Q: The target is holo-[acyl-carrier-protein] synthase from Helicobacter: MIEIGIDLVAIARFESFIQKFGEKGLLKFLNPQEITFIKTAQNAAGFWAAKEACSKALKCGISKELGFHDILISKSPKGAPLLTLKDEKMLYFNVSYLSLSISHDSGFAIAAVVANFNN

The starting minibinder is: RSEAQVIVRIVLRAFRRLLAQQRARPDGGAGTQEAIRALEALIAHYEPILAAVIREDRREARRLGLN

A: Every structure and binding effect discussed here is computed, and none is measured.

Q: The first design changes binder arginine 17 to glutamine and arginine 25 to serine. Arg17 hydrogen-bonds to target Ser103 and the Ile102 backbone, while Arg25 rests on target Tyr97. Is the effect on affinity enhancing, neutral or detrimental?

A: Detrimental, by prediction. No reliable bound structure emerges, so neither mutation can be singled out.

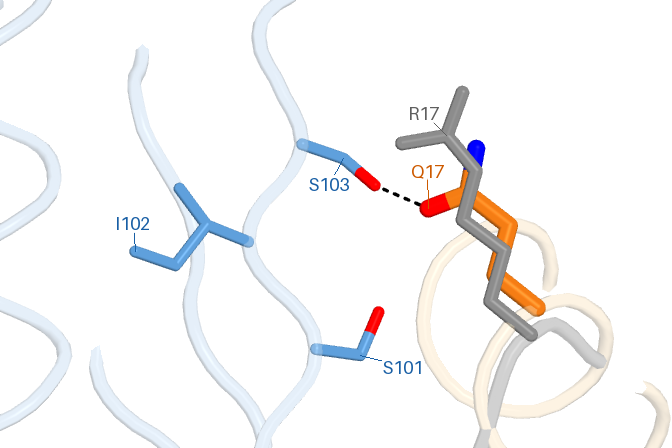
Binder arginine 17 to glutamine beside target Ser101, Ile102 and Ser103, with the old side chain gray, the new orange and the target's residues blue. Only one of the repeated predictions is pictured each time, with dashes for its possible hydrogen bonds; the text goes by what most predictions agree on, which may be fewer bonds.

Q: Next are alanine 38 to proline and leucine 39 to glycine. Ala38 grazes target Ile2 and Ile4, and Leu39 lies against Ile4. Would this design improve on the incumbent, our best so far?

A: No, it is a predicted setback, with uncertain docking. Proline and glycine both tend to destabilize helices and may disrupt the binder's second helix.

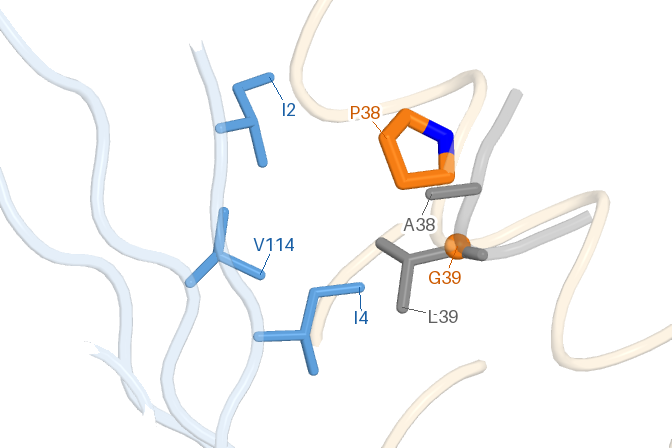
Alanine 38 to proline and leucine 39 to glycine, near target Ile2, Ile4 and Val114.

Q: Binder Phe15 contacts target Ile6 and Ala112, and Leu18 spans target Ser99 to Ser101 and Ala112 to Val114. If we change phenylalanine 15 to isoleucine and leucine 18 to histidine, do we lose affinity?

A: Yes, predicted affinity falls, and placement is unclear. Polar histidine and smaller isoleucine may cover these strands poorly.

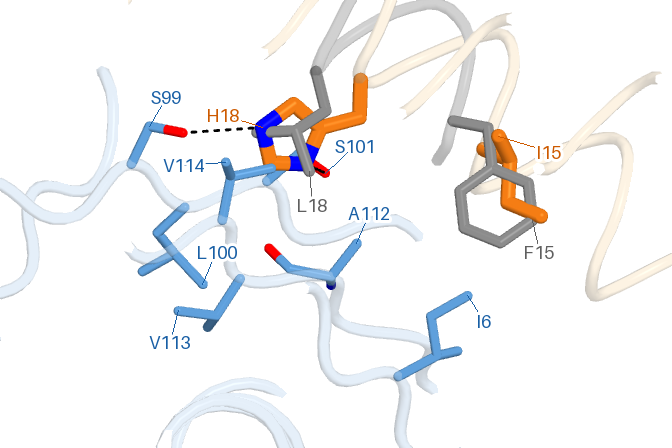
Phenylalanine 15 to isoleucine and leucine 18 to histidine, near target Ile6, Leu100 and Ala112.

Q: Are valine 11 to leucine and leucine 39 to alanine deleterious together? Val11 touches target Ile6 and Ile110, and Leu39 meets target Ile4.

A: Yes, deleterious in the model, which finds no dependable complex. Leucine may crowd one hydrophobic contact while alanine falls short of the other.

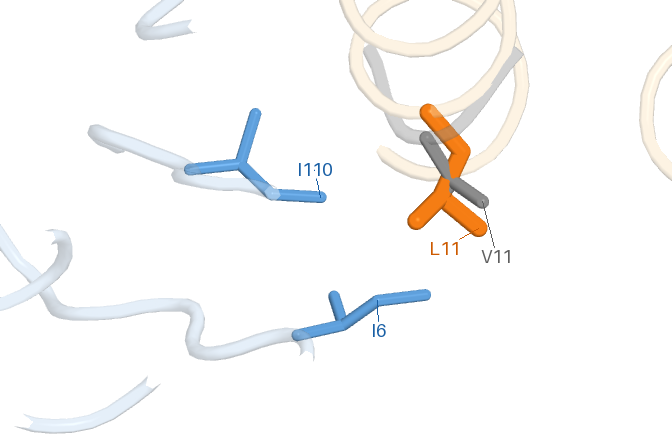
Valine 11 to leucine, beside target Ile6 and Ile110.

Q: Binder Ile10 sits against target Ser103, His104, Asp105, Phe108 and Ile110, and Arg17 bonds to target Ile102 and Ser103. With isoleucine 10 to leucine and arginine 17 to aspartate, how does binding compare?

A: It is predicted to be far tighter, and this design becomes the incumbent. Leu10 keeps the same neighbors, while Asp17 hydrogen-bonds to target Ser101, which loses its bond to the binder's Ala14 backbone. Leucine's shape, the short carboxylate or both may fit better.

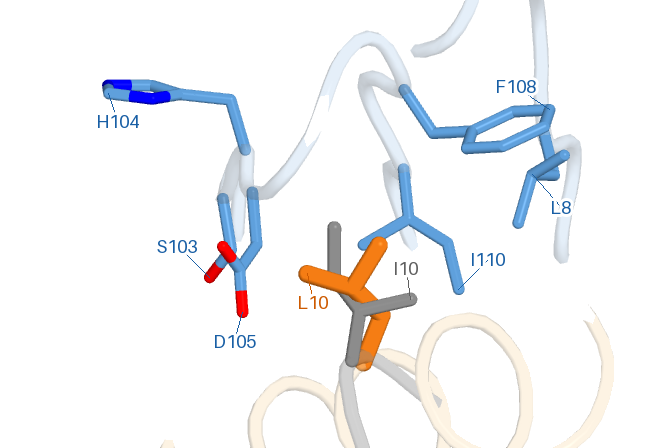
Isoleucine 10 to leucine, among target Ser103, His104, Asp105, Phe108 and Ile110.

Q: Classify leucine 10 to arginine with leucine 18 to isoleucine. Leu10's partners include target Phe108 and Ile110, and Leu18's include target Leu100 and Val114.

A: Strongly detrimental to predicted affinity, with no convincing placement. Charge beside hydrophobic residues could be costly, as could isoleucine's different branching.

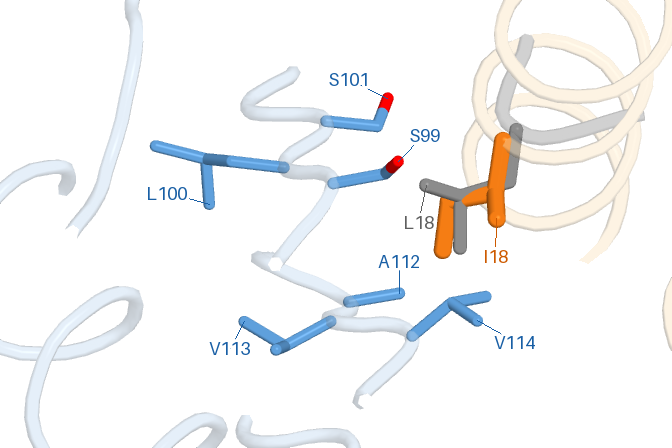
Leucine 18 to isoleucine, overlaid on the incumbent's pose near target Leu100, Ala112 and Val114.

Q: Would leucine 10 to valine with glycine 31 to asparagine improve on the incumbent? Leu10 occupies that same patch, and Gly31 skims target Ile2 and Asn116.

A: No, the prediction is a setback. Asn31 gains hydrogen bonds to target Met1, Asn116 and Phe117, but Val10 loses target Ser103 and Phe108, and binder Gln22 loses its bond to target Tyr97. Valine may be too short.

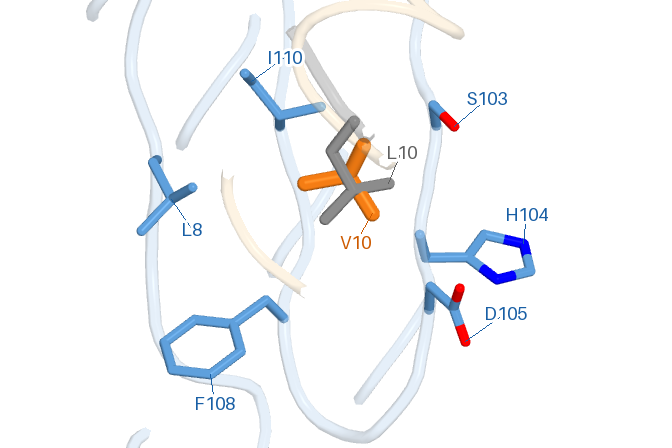
Leucine 10 to valine, near target Ser103, Phe108 and Ile110.

Q: Binder Ala14 lightly touches target Ser101, Ile110 and Ala112, adjoining the surface under Leu18. Do we lose affinity with alanine 14 to aspartate and leucine 18 to arginine?

A: Yes, computed affinity falls sharply. No clear complex forms, plausibly because binding would bury charged groups.

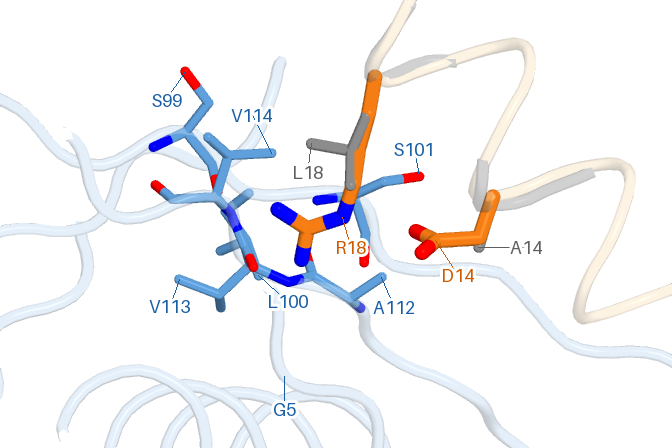
Alanine 14 to aspartate and leucine 18 to arginine, overlaid on the incumbent's pose near target Ser101, Ala112 and Val114.

Q: At those same contacts, is alanine 14 to aspartate with leucine 18 to phenylalanine deleterious?

A: Yes, severely so by prediction, and docking is unresolved. Keeping position 18 hydrophobic is not enough here; aspartate's charge or the ring's bulk may interfere.

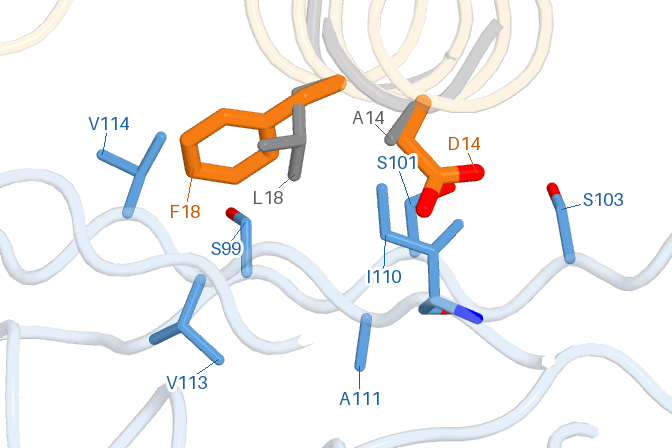
Alanine 14 to aspartate and leucine 18 to phenylalanine, overlaid on the incumbent's pose near target Ser101, Ile110 and Val114.

Q: Binder Phe15 leans on target Ile6, and Gln22 hydrogen-bonds to target Tyr97 and Ser99. Describe binding after phenylalanine 15 to leucine and glutamine 22 to glutamate.

A: It is expected to be weaker than the incumbent's. Glu22 keeps both bonds, but Leu15 hardly reaches target Ile6, and binder Val11 loses it too. Poorer coverage of Ile6 may be responsible.

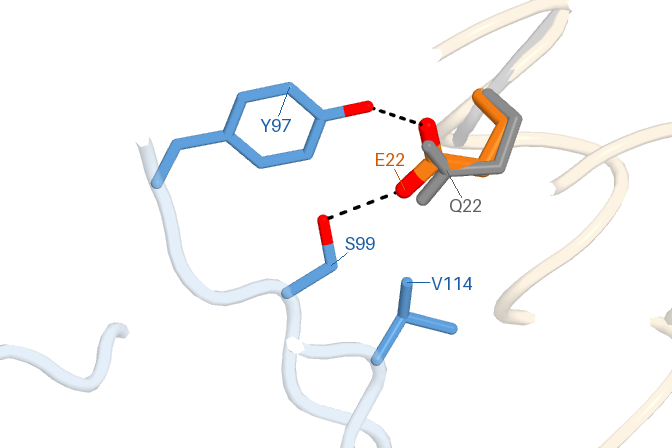
Glutamine 22 to glutamate, beside target Tyr97, Ser99 and Val114.

Q: How would you classify leucine 18 to phenylalanine with glycine 31 to serine? Leu18 bridges the target strands around Leu100 and Ala112, while Gly31 brushes target Ile2 and Asn116.

A: Strongly detrimental in the model. Without a trustworthy structure the cause is uncertain, though the ring may be too bulky.

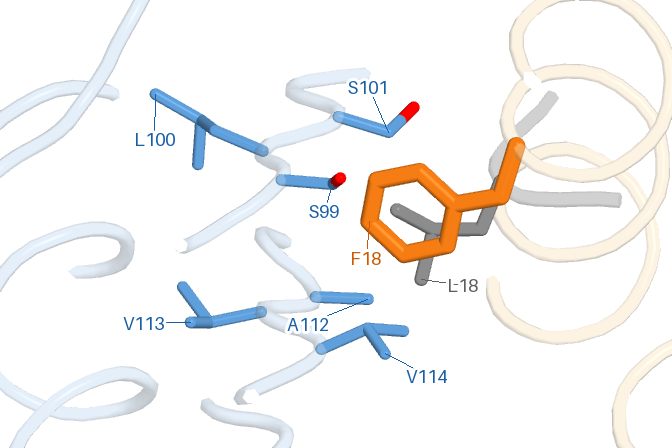
Leucine 18 to phenylalanine, near target Leu100, Ala112 and Val114.

Q: Binder Ala14 only just reaches target Ser101, Ile110 and Ala112, and Thr32 hydrogen-bonds to target Tyr97. Would alanine 14 to leucine with threonine 32 to valine give a better hit?

A: Yes, a predicted improvement, and both mutations carry forward. Leu14 nestles against those residues plus target Ile6, Ile102, Ser103 and Ala111. Val32 lies against Tyr97, and the binder's Gly31 backbone bonds to target Asn116. Added hydrophobic contact at either site probably helps.

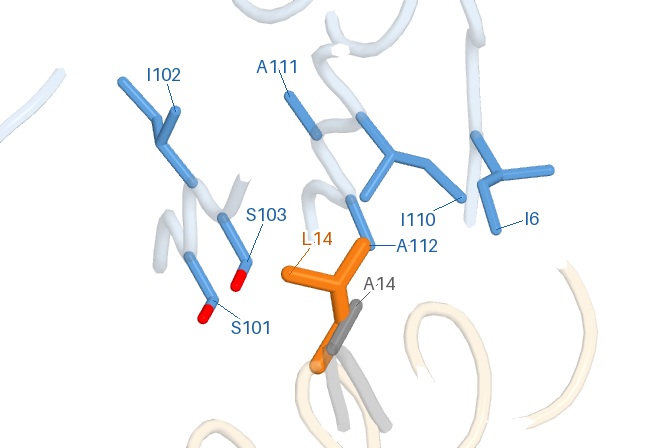
Alanine 14 to leucine, among target Ile6, Ser101, Ile110 and Ala112.

Q: Do leucine 10 to tyrosine and glutamine 21 to leucine cost affinity? Leu10 now touches target Ser103 to Asp105 and Ile110, and Gln21 hydrogen-bonds to the target's Leu100 backbone.

A: Yes, modelled affinity drops steeply. Tyr10 bonds to Asp105 but leaves Ser103 and His104, and leucine's side chain cannot replace the bond to Leu100. Either loss could matter.

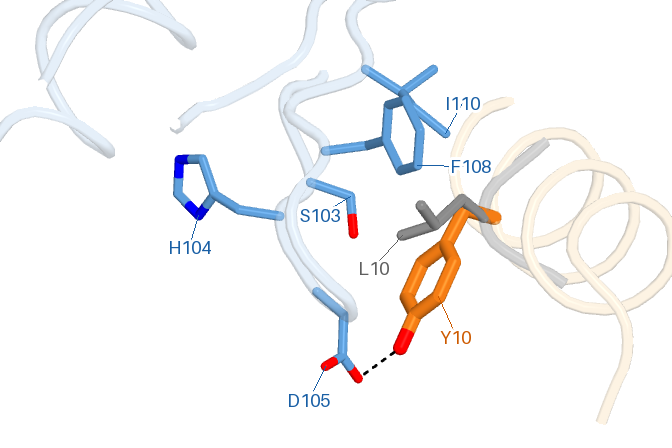
Leucine 10 to tyrosine, near target Ser103, His104 and Asp105.

Q: Binder Glu34 contacts target Met1 and Ile2, bonding to the Met1 backbone, and Leu42 grazes target Ile4. Is glutamate 34 to tryptophan with leucine 42 to phenylalanine deleterious?

A: Yes, it is predicted to be. Phe42 settles against Ile4, but Trp34 merely brushes Ile2, and binder Phe15 loses target Ile6. The losses seem to outweigh the gains.

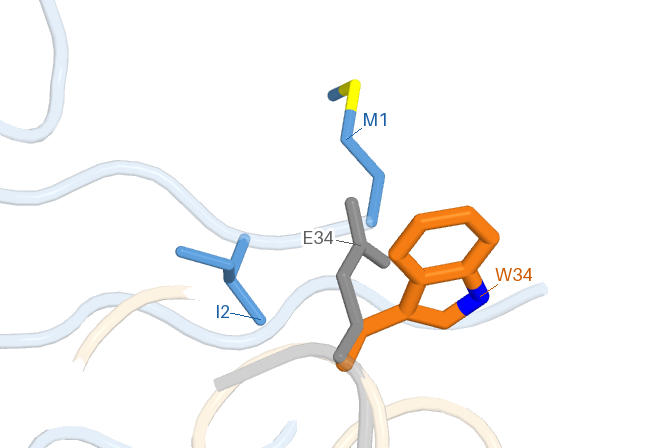
Glutamate 34 to tryptophan, beside target Met1 and Ile2.

Q: How does the design with leucine 14 to methionine and glutamate 34 to isoleucine bind? Leu14 covers the patch around target Ser101 and Ile110, and Glu34 holds target Met1 and Ile2.

A: Far more weakly than the incumbent, by prediction. Met14 loses target Ile6, Ile102 and Ser103, Ile34 scarcely meets the target, and binder Leu39 leaves target Ile4. Both helices may sit less snugly, though the contacts don't fully explain so large a drop.

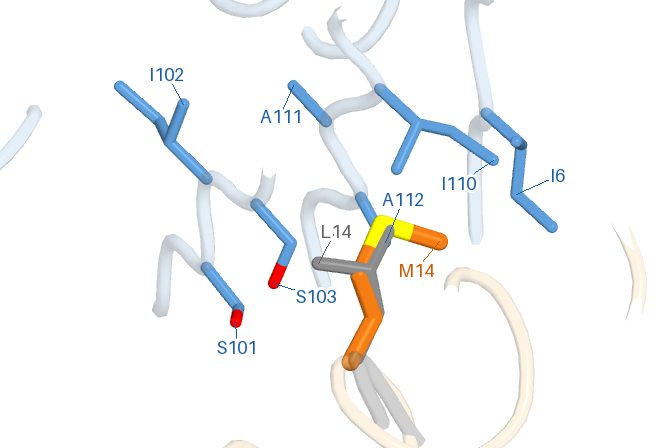
Leucine 14 to methionine, near target Ile6, Ser101 and Ile110.

Q: Classify glutamate 3 to leucine with leucine 18 to arginine. Glu3 rests on target Phe108, and Leu18 still covers target Leu100, Ala112 and Val114.

A: Strongly detrimental to computed binding, with no settled placement. Burying arginine is a likely cause, though it is not isolated.

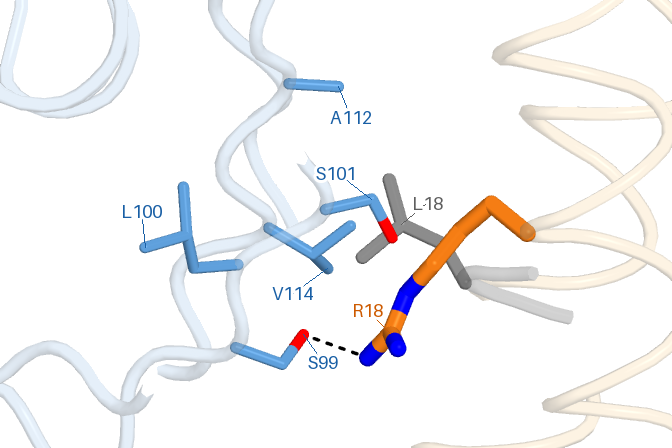
Leucine 18 to arginine, near target Leu100, Ala112 and Val114.

Q: Would leucine 14 to valine with alanine 38 to glutamine improve on the incumbent? Leu14 spreads over target Ile6, Ser101 to Ser103 and Ile110 to Ala112, while Ala38 skims target Ile2 and Ile4.

A: Yes, a predicted improvement and the new incumbent. Val14 keeps only Ser101, Ile110 and Ala112, and Gln38 lies against Ile2. Binder Val11 and Phe15 regain target Ile110 and Ala112 respectively, and binder Arg13 forms a salt bridge with target Asp105, although Glu34 releases target Met1. The smaller valine may let its neighbors settle, or glutamine may supply the gain.

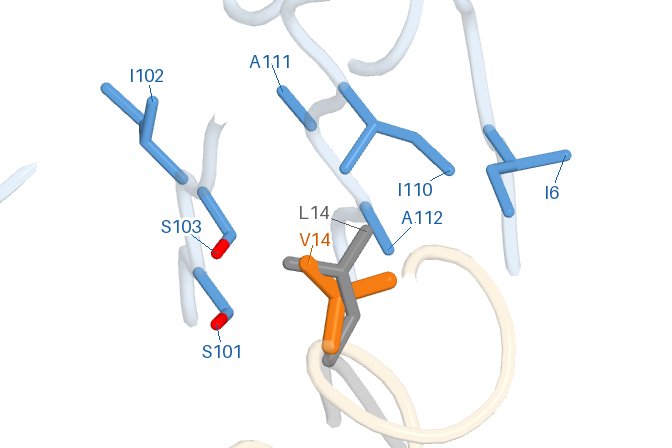
Leucine 14 to valine, near target Ser101, Ile110 and Ala112.

Q: Which design is best overall?

A: This incumbent, predicted to bind far better than the start. It carries isoleucine 10 to leucine, alanine 14 to valine, arginine 17 to aspartate, threonine 32 to valine and alanine 38 to glutamine: RSEAQVIVRLVLRVFRDLLAQQRARPDGGAGVQEAIRQLEALIAHYEPILAAVIREDRREARRLGLN

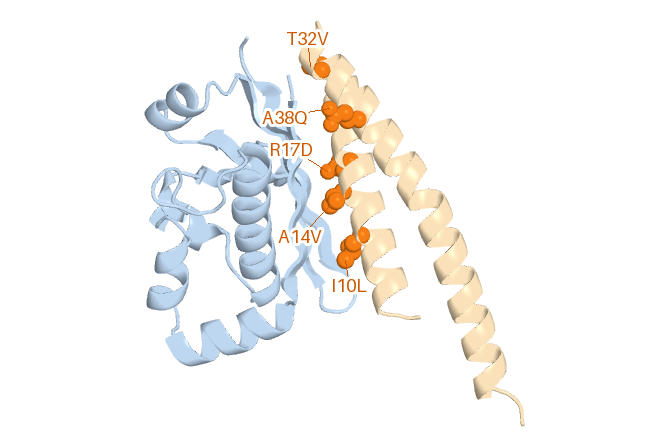
The final complex, with the target pale blue, the binder pale orange and side chains that differ from the start as orange spheres.

Q: What does this target want from a binder?

A: The predictions favor a hydrophobic helix face laid across the target's strands: leucine at binder positions 10 and 18, valine at 11, valine or leucine at 14, and phenylalanine at 15. Polar side chains border it, with binder Arg13 meeting target Asp105, Asp17 meeting Ser101, Gln21 the Leu100 backbone, and Gln22 Tyr97 and Ser99. On the second helix, Val32, Gln38 and Leu39 cover target Tyr97, Ile2 and Ile4 respectively.

Because the mutations come in pairs, individual preferences remain inferences. The predictions disfavor designs with charge at 10, 14 or 18, aromatic rings at 10 or 18, or helix breakers at 38 and 39. Every design that replaces Leu18 is predicted to bind more weakly.